# Antibody variants against a cupin domain-containing protein

The target is a cupin domain-containing protein: MPRNVDRSLTGRIGRVTGRVGPGTIGEVMLPFRGGTSAFHAHPFDKTSIFAVGDEVLVIYYEPPQTVYVDELPDVLRHEPTEPRR

The starting Fv, with VH and VL each numbered sequentially: VH: EVQLLESGGGLVQPGGSLRLSCAASGFTSDNYYDSWVRQAPGKGLEWVSSIWSSNGSTYYADSVKGRFTISRDNSKNTLYLQMNSLRAEDTAVYYCAREPISDTTSNDYMVVWGQGTTVTVSS VL: QAVLTQPASLSASPGASASLTCTLRSGISVGFYSIYWYQQKPGSPPQYLLRYKSDSNKQQGSGVPSRFSGSKDASANAGILLISGLQSEDEADYYCMISQRLIDVFGGGTKLTVL

Folding the sequences together gives this model.
């Protein structure tokens, strides 16, 4: 049975709060349903590692609480105008 | 120095079963991604299954899902592929491959392939 | 719709360069993938050549000469294996591979002939 996939998270930028790397389960904070929620995070590419504090791009969302992330393209890297709360 | 060696291939009837082994030696890393990859006669490479050493997670190609099981025996440093419900299209040379995973530097080879073992499924 | 497409054959002269392409199907972007390259000579297992994701995330296989290099052509949505200074021993089948959400996929392979 195919599941409905919430595609609202694909393309979002999150902040790593638990190291993301191959063969492990990391953690990324993302805006979700009007707030901020923690998601289990895997690297989209198995050779990528992201440290706590890195910003990452969500490439694929696997509901309910799992994302696959990759590095931001240079064009999307800019200083945030305001931290989220 | 580092080496992967497959065994367990042979001739089997459709619907039969076979267990392949891949013995690993010379590796110093504890973190690796082990795979079975097959090649039918005159054809290209086809990924079959993989297992992560770090957490034991397993992955399968759609063509083998439900019929094949990848596993490891850590005490023997050996990778296995249990193949059930074999079909003619499973006829191939089966290779094991290992990708050692390292943060910075490693004395291990990056991706290492075994020599292959031949499986023939014939009625 | 194959995920990865490679031309079936390519010919080039000794001393020249060969550019082997690995094109991803529409809907997936080459920019997000490490492209692995393998060489296979007749009667032998494949051997790892290199991996390329970006200039800052790449790896040359052990003992693989620097005349083998990886790159990407974003406009063609393709990974590229460049072999410069071609030698007769470079005649082989070449496969590309990617991992897509932890599931590996190979291209169909390119037979390189060195005339």
């Amino acid at each position: 049975m195919p599941r409905n996939v919430d595609r609202s998270l694909t393309g979002r930028i999150g902040r790593v709060t638990g190291r993301v790397g191959p063969g492990t389960i990391g953690e990324v904070m993302l805006p979700f349903r009007g707030g901020t929620s923690a998601f289990h995070a895997h690297p989209f590419d198995k050779t990528s590692i992201f440290a706590v504090g890195d910003e990452v791009l969500v490439i694929y969302y696997e509901p309910p609480q799992t994302v696959y992330v990759d590095e931001l393209p240079d064009v999307l890297r800019h200083e945030p105008t305001e931290p989220r709360r | 120095e580092v080496q992967l060696l497959e065994s367990g291939g042979g001739l089997v009837q459709p619907g039969g079963s076979l267990r392949l082994s891949c013995a690993a030696s010379g590796f110093t890393s504890d973190n690796y991604y082990d795979s079975w990859v097959r090649q039918a006669p005159g054809k290209g490479l086809e990924w079959v299954s993989s297992i992560w050493s770090s957490n034991g997670s397993t992955y399968y190609a759609d063509s083998v899902k439900g019929r094949f099981t990848i596993s490891r025996d850590n005490s023997k440093n050996t990778l296995y592929l249990q193949m059930n419900s074999l079909r003619a299209e499973d006829t191939a040379v089966y290779y094991c491959a290992r990708e050692p995973i390292s943060d910075t530097t490693s004395n291990d080879y990056m991706v290492v392939w075994g020599q292959g073992t031949t499986v023939t499924v014939s009625s | 719709q194959a995920v990865l497409t490679q031309p079936a054959s390519l010919s080039a002269s000794p001393g020249a360069s060969a550019s082997l392409t690995c094109t991803l199907r529409s809907g997936i972007s080459v920019g997000f993938y490490s492209i692995y390259w393998y060489q296979q000579k007749p009667g032998s297992p494949p051997q790892y050549l290199l991996r390329y994701k970006s200039d800052s995330n790449k790896q040359q296989g052990s003992g693989v000469p620097s005349r083998f290099s990886g790159s990407k052509d974003a406009s063609a949505n393709a990974g590229i294996l460049l072999i410069s200074g071609l030698q007769s021993e470079d005649e082989a089948d070449y496969y590309c591979m990617i991992s897509q959400r932890l599931i590996d996929v190979f291209g169909g392979g390119t037979k390189l002939t060195v005339l």

All structures here are computed, so every effect on binding is a prediction rather than a measurement.

## Variant 1

Problem: Might the VH I101F variant be expected to bind the target more poorly than the starting design?

Solution: No; it is predicted to bind far better and becomes the working design. In CDR-H3, isoleucine rests against target P22, while phenylalanine also reaches T47. The larger ring may fill this space better, though hydrogen bonds also rearrange elsewhere.

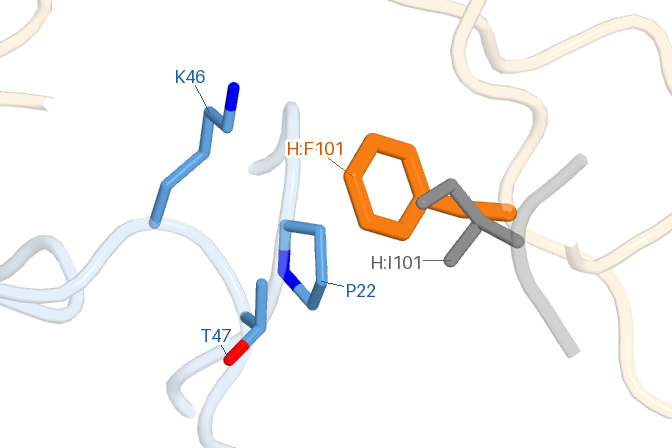
VH I101F with target P22, K46 and T47, showing the old side chain in gray, the new in orange and the target residues in blue. Here and below, any dashes link polar atoms that lie close in one sampled model; some don't hold up in repeat predictions, and the text doesn't count them.

## Variant 2

Problem: Suppose VH E99D were present. Would the Fv become a poorer binder?

Solution: Yes, a far poorer one is predicted, so glutamate stays. This CDR-H3 residue forms a salt bridge with target K46. Aspartate has the same charge but makes no lasting contact, probably because it is one carbon shorter. A new bridge from VL D104 to that lysine does not compensate.

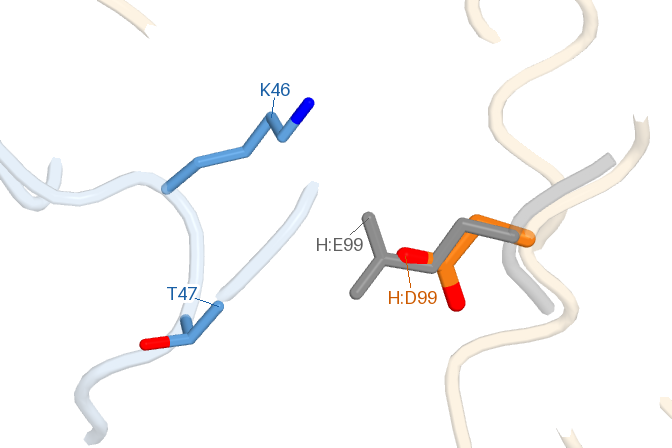
VH E99D with target K46 and T47.

## Variant 3

Problem: Is the VL S54K variant a stronger binder than the working design?

Solution: Yes, it is predicted to be stronger and is carried forward. The CDR-L2 serine has no stable target contact. Lysine, longer and positively charged, lies against target E71 and forms a salt bridge, which may explain the gain here.

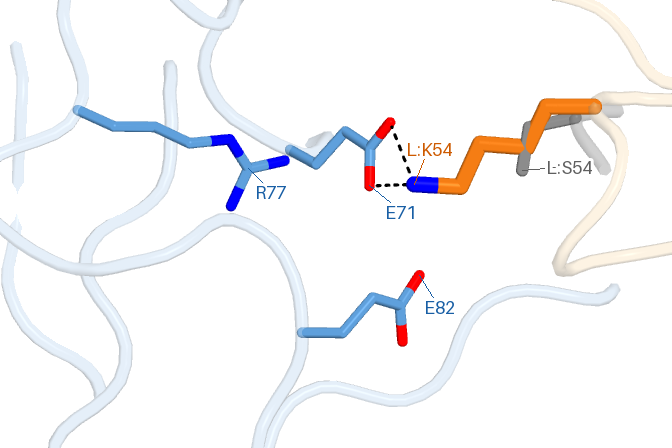
VL S54K with target E71, R77 and E82.

## Variant 4

Problem: Are VH Y33P, VH W52L and VL S99D worth making together?

Solution: Probably not; binding is predicted to fall sharply, and none is kept. In the working design, both aromatic rings press against target K46, VL S99 hydrogen-bonds to it, and VH W52 also covers target P22 and G23. The variant cannot be placed reliably. Losing the rings is a plausible cause, but no mutation is isolated.

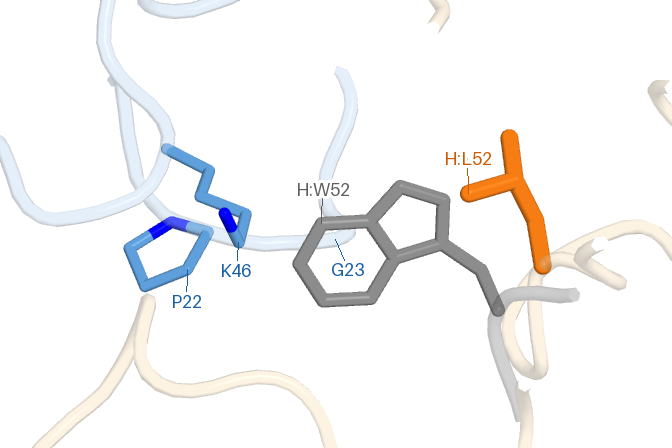
VH W52L with target P22, G23 and K46, the variant overlaid on the earlier pose.

## Variant 5

Problem: Might VL S34K be expected to weaken binding?

Solution: Yes, much poorer binding is expected, so serine stays. It hydrogen-bonds from CDR-L1 to target D45 and T47. Lysine contacts both, even forming a salt bridge with the aspartate, but VL F32, R51 and K54 each lose packing. The long side chain may crowd a site suited to a small one.

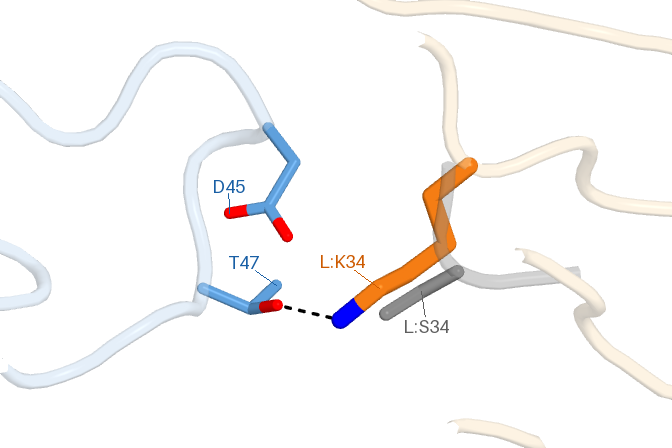
VL S34K with target D45 and T47.

## Variant 6

Problem: Suppose VL R101M were present. Would the Fv become a poorer binder?

Solution: Yes, a poorer one is predicted, and arginine remains in CDR-L3. It both lies against target Y60 and hydrogen-bonds to it. Methionine keeps the packing and reaches target F44, but loses that bond, and two others disappear elsewhere. Extra nonpolar contact apparently cannot replace them.

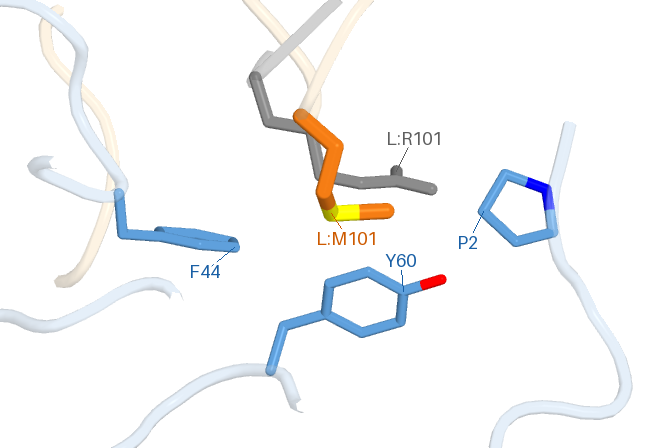
VL R101M with target P2, F44 and Y60.

## Variant 7

Problem: Is the VH T105S variant a stronger binder than the working design?

Solution: No, it is predicted to be equivalent and is not adopted here. Neither residue holds a target contact at this CDR-H3 position, so losing a methyl group probably matters little.

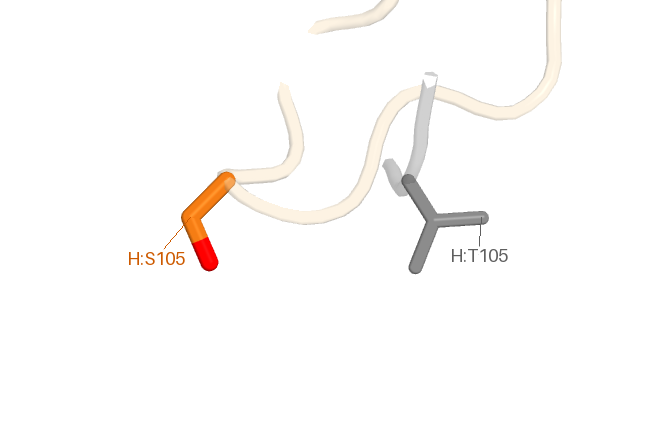
VH T105S, the old binder overlaid on the new pose, with no target residue near enough to draw.

## Variant 8

Problem: Consider VL K53L, R101N and L102V together. Are they worth it?

Solution: Probably not; a large fall in binding is predicted, and all are dropped. Beforehand, VL K53 forms salt bridges with target D45 and D70 and a hydrogen bond with S48. VL R101 engages target Y60, and VL L102 grazes target Y68. The variant has no dependable modelled pose. Removing the charge between two aspartates could be costly, though the mutations' effects cannot be separated.

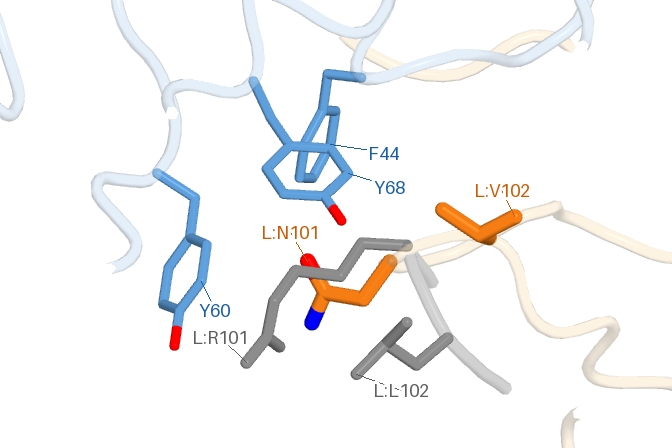
VL R101N and L102V with target F44, Y60 and Y68, the variant overlaid on the earlier pose.

## Variant 9

Problem: Might a variant combining VH T105S, VL Y33N and VL L102N be expected to bind more poorly?

Solution: No; better binding is predicted, and all three enter the working design. VL N33 only brushes target F44 and D45, where tyrosine packed against F44. VL position 102 shifts its faint contact from target Y68 to K46, and VH S105 still has no steady partner.

Nearby, VL S99 gains packing with target K46, and VL Q100 with target F44. VL R101 trades its hydrogen bond to target Y60 for a backbone-to-backbone bond with F44. The VL mutations may let CDR-L3 settle differently. VH T105S looks neutral alone, but neither asparagine can be credited individually.

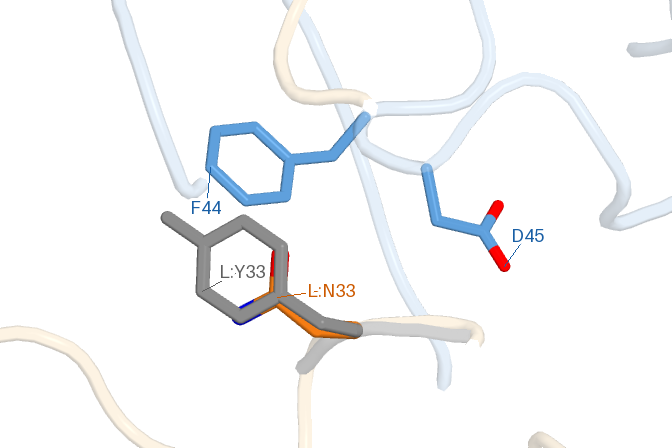
VL Y33N with target F44 and D45.

## Variant 10

Problem: Suppose VL F32H were present. Would the Fv become a poorer binder?

Solution: No, it is predicted to be about as good, and phenylalanine stays. This CDR-L1 ring covers target F44, L57, I59 and D70. Histidine loses target L57 but adds a hydrogen bond to D70, plausibly an even exchange.

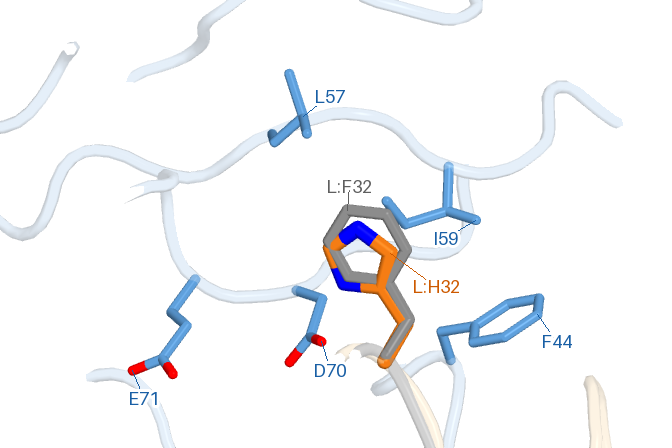
VL F32H with target F44, L57, I59, D70 and E71.

## Variant 11

Problem: Is the VL Q100L variant a stronger binder than the working design?

Solution: No, equivalent binding is predicted, so glutamine remains in CDR-L3. It sits against target F44, which leucine only skims despite being more hydrophobic. Contacts gained and lost elsewhere may balance out.

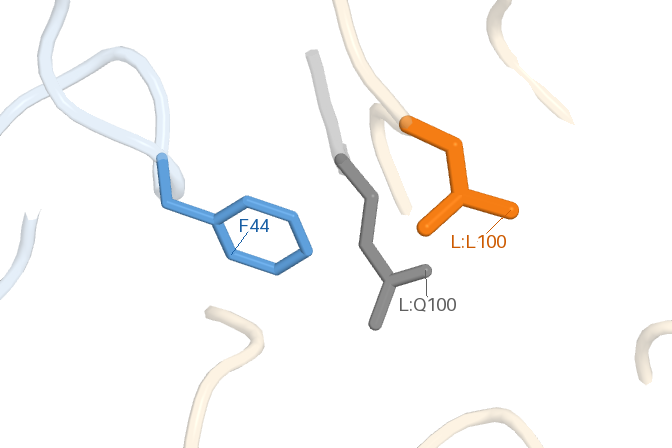
VL Q100L with target F44.

## Variant 12

Problem: Is VL S99Y worth making?

Solution: Not for binding; no change is expected, and serine stays. Both residues lean on target K46 from CDR-L3. With tyrosine, VH F101 also meets that lysine, but VL S34 loses its hydrogen bonds. The added bulk seems merely tolerated.

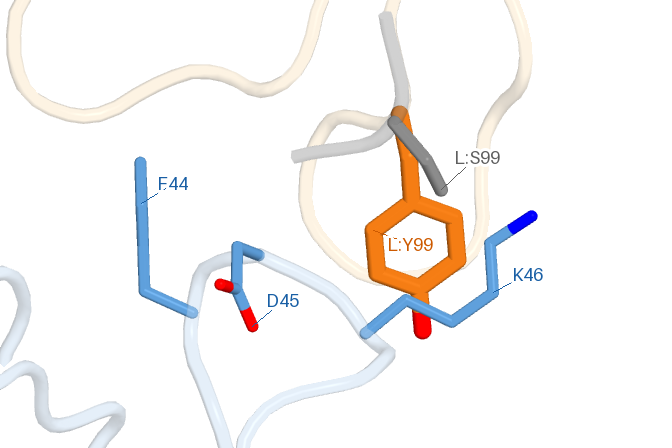
VL S99Y with target F44, D45 and K46.

## Variant 13

Problem: Might the VL N57D variant be expected to bind more poorly?

Solution: No; predicted binding is similar, and the working design stands. The CDR-L2 asparagine lightly contacts target D45, T47 and S48. Aspartate puts a negative charge near target D45, which might suggest repulsion. The contacts do not explain the lack of a penalty.

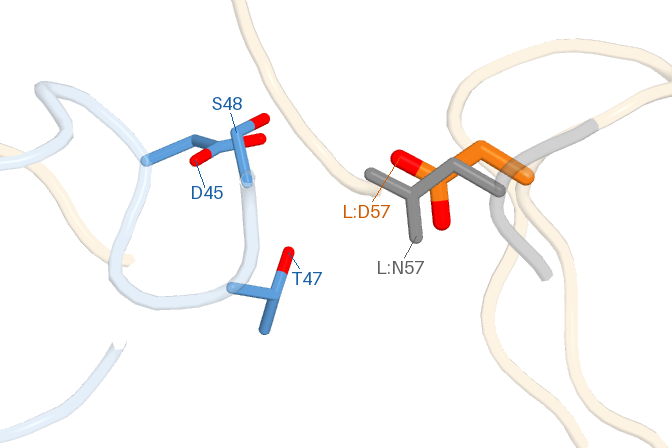
VL N57D with target D45, T47 and S48.

## Variant 14

Problem: Suppose VL R51N were present. Would the Fv become a poorer binder?

Solution: No, it is modelled as about equal, and arginine stays. This framework residue rests on target T47, which asparagine hardly reaches. VL S34 may compensate, swapping its earlier hydrogen bonds for packing against target T47 and a backbone hydrogen bond to D45.

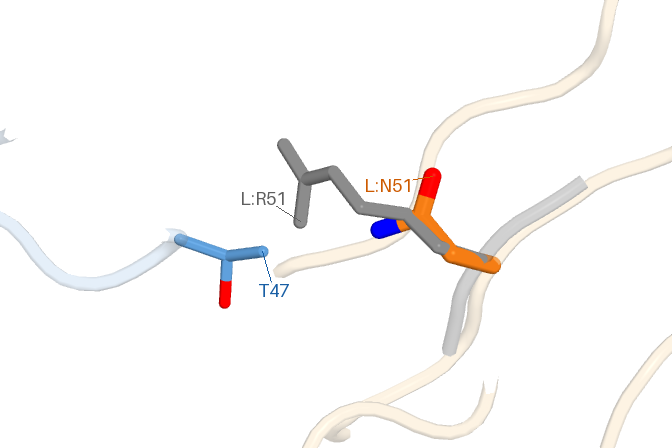
VL R51N with target T47.

## Variant 15

Problem: Is a variant with VH Y33V, S57K and D103G stronger than the working design?

Solution: No, it is predicted to be weaker and is set aside. Valine in CDR-H1 loses tyrosine's packing against target K46. Lysine in CDR-H2 just reaches target E62, where serine had no steady contact. In CDR-H3, aspartate's slight contact with target R19 gives way to a hydrogen bond from glycine's backbone. The missing ring may matter, but its effect is not isolated.

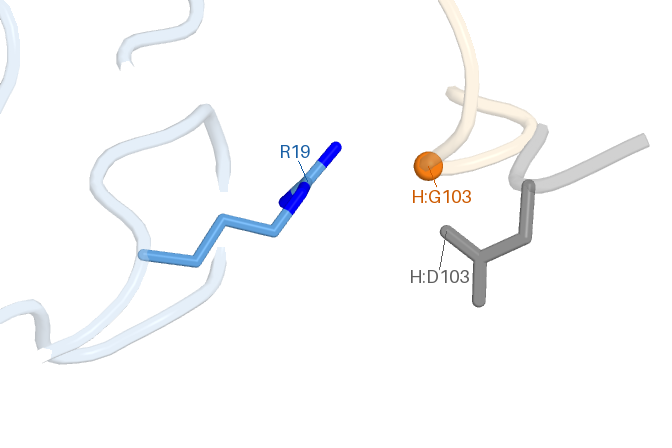
VH D103G with target R19.

## Variant 16

Problem: Consider VL K54S. Is it worth it?

Solution: Not for binding; no change is expected, so lysine stays. Restoring serine removes the salt bridge to target E71 at no apparent cost. The benefit in variant 3 may therefore depend on the surrounding sequence, and the bridge alone cannot explain both results.

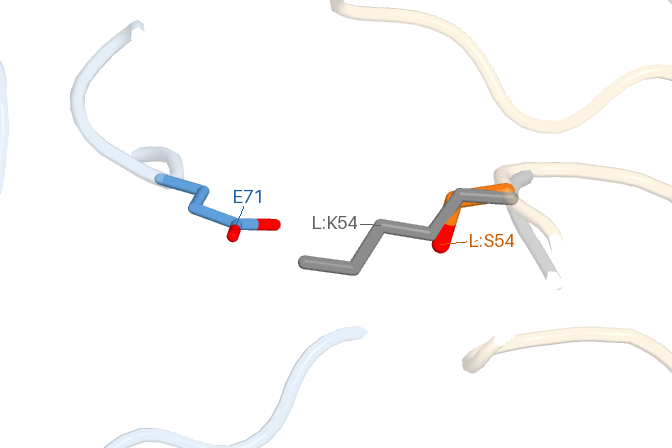
VL K54S with target E71.

## What this target wants

The best design is variant 9, which carries VH I101F and T105S with VL Y33N, S54K and L102N. Its interface is modelled with confidence, and it is predicted to bind far better than the start.

Its sequence: VH: EVQLLESGGGLVQPGGSLRLSCAASGFTSDNYYDSWVRQAPGKGLEWVSSIWSSNGSTYYADSVKGRFTISRDNSKNTLYLQMNSLRAEDTAVYYCAREPFSDTSSNDYMVVWGQGTTVTVSS VL: QAVLTQPASLSASPGASASLTCTLRSGISVGFNSIYWYQQKPGSPPQYLLRYKKDSNKQQGSGVPSRFSGSKDASANAGILLISGLQSEDEADYYCMISQRNIDVFGGGTKLTVL

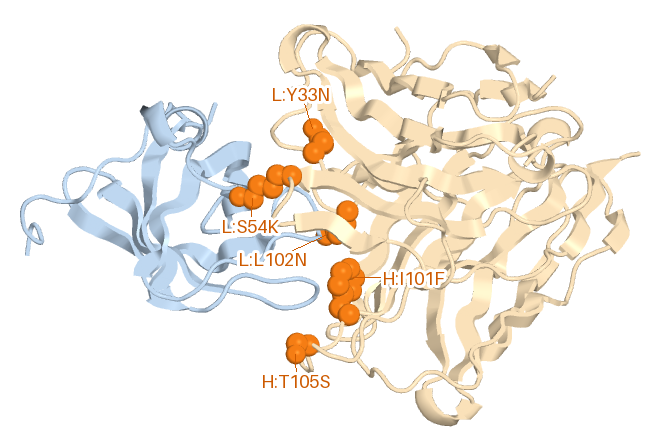
The final complex, with the target pale blue, the binder pale orange and side chains differing from the start as orange spheres.

The predictions favor a binder that surrounds the target's F44–S48 loop. Target K46 calls for the reach of glutamate at VH 99, and is flanked by the rings of VH Y33, VH W52 and VL Y36. Phenylalanine is preferred at VH 101 beside target P22, small polar serine at VL 34 beside target D45 and T47, and arginine at VL 101 against target F44, Y60 and Y68. VL K53 pairs with target D45 and D70, although support for it, as for VH Y33 and W52, comes only from combined mutations.

The predictions argue against shortening VH E99, putting lysine at VL 34 or methionine at VL 101, and, less certainly, stripping the rings around target K46. VH 105 and VL 32, 51, 54, 57, 99 and 100 appear more forgiving, at least for the single mutations tried.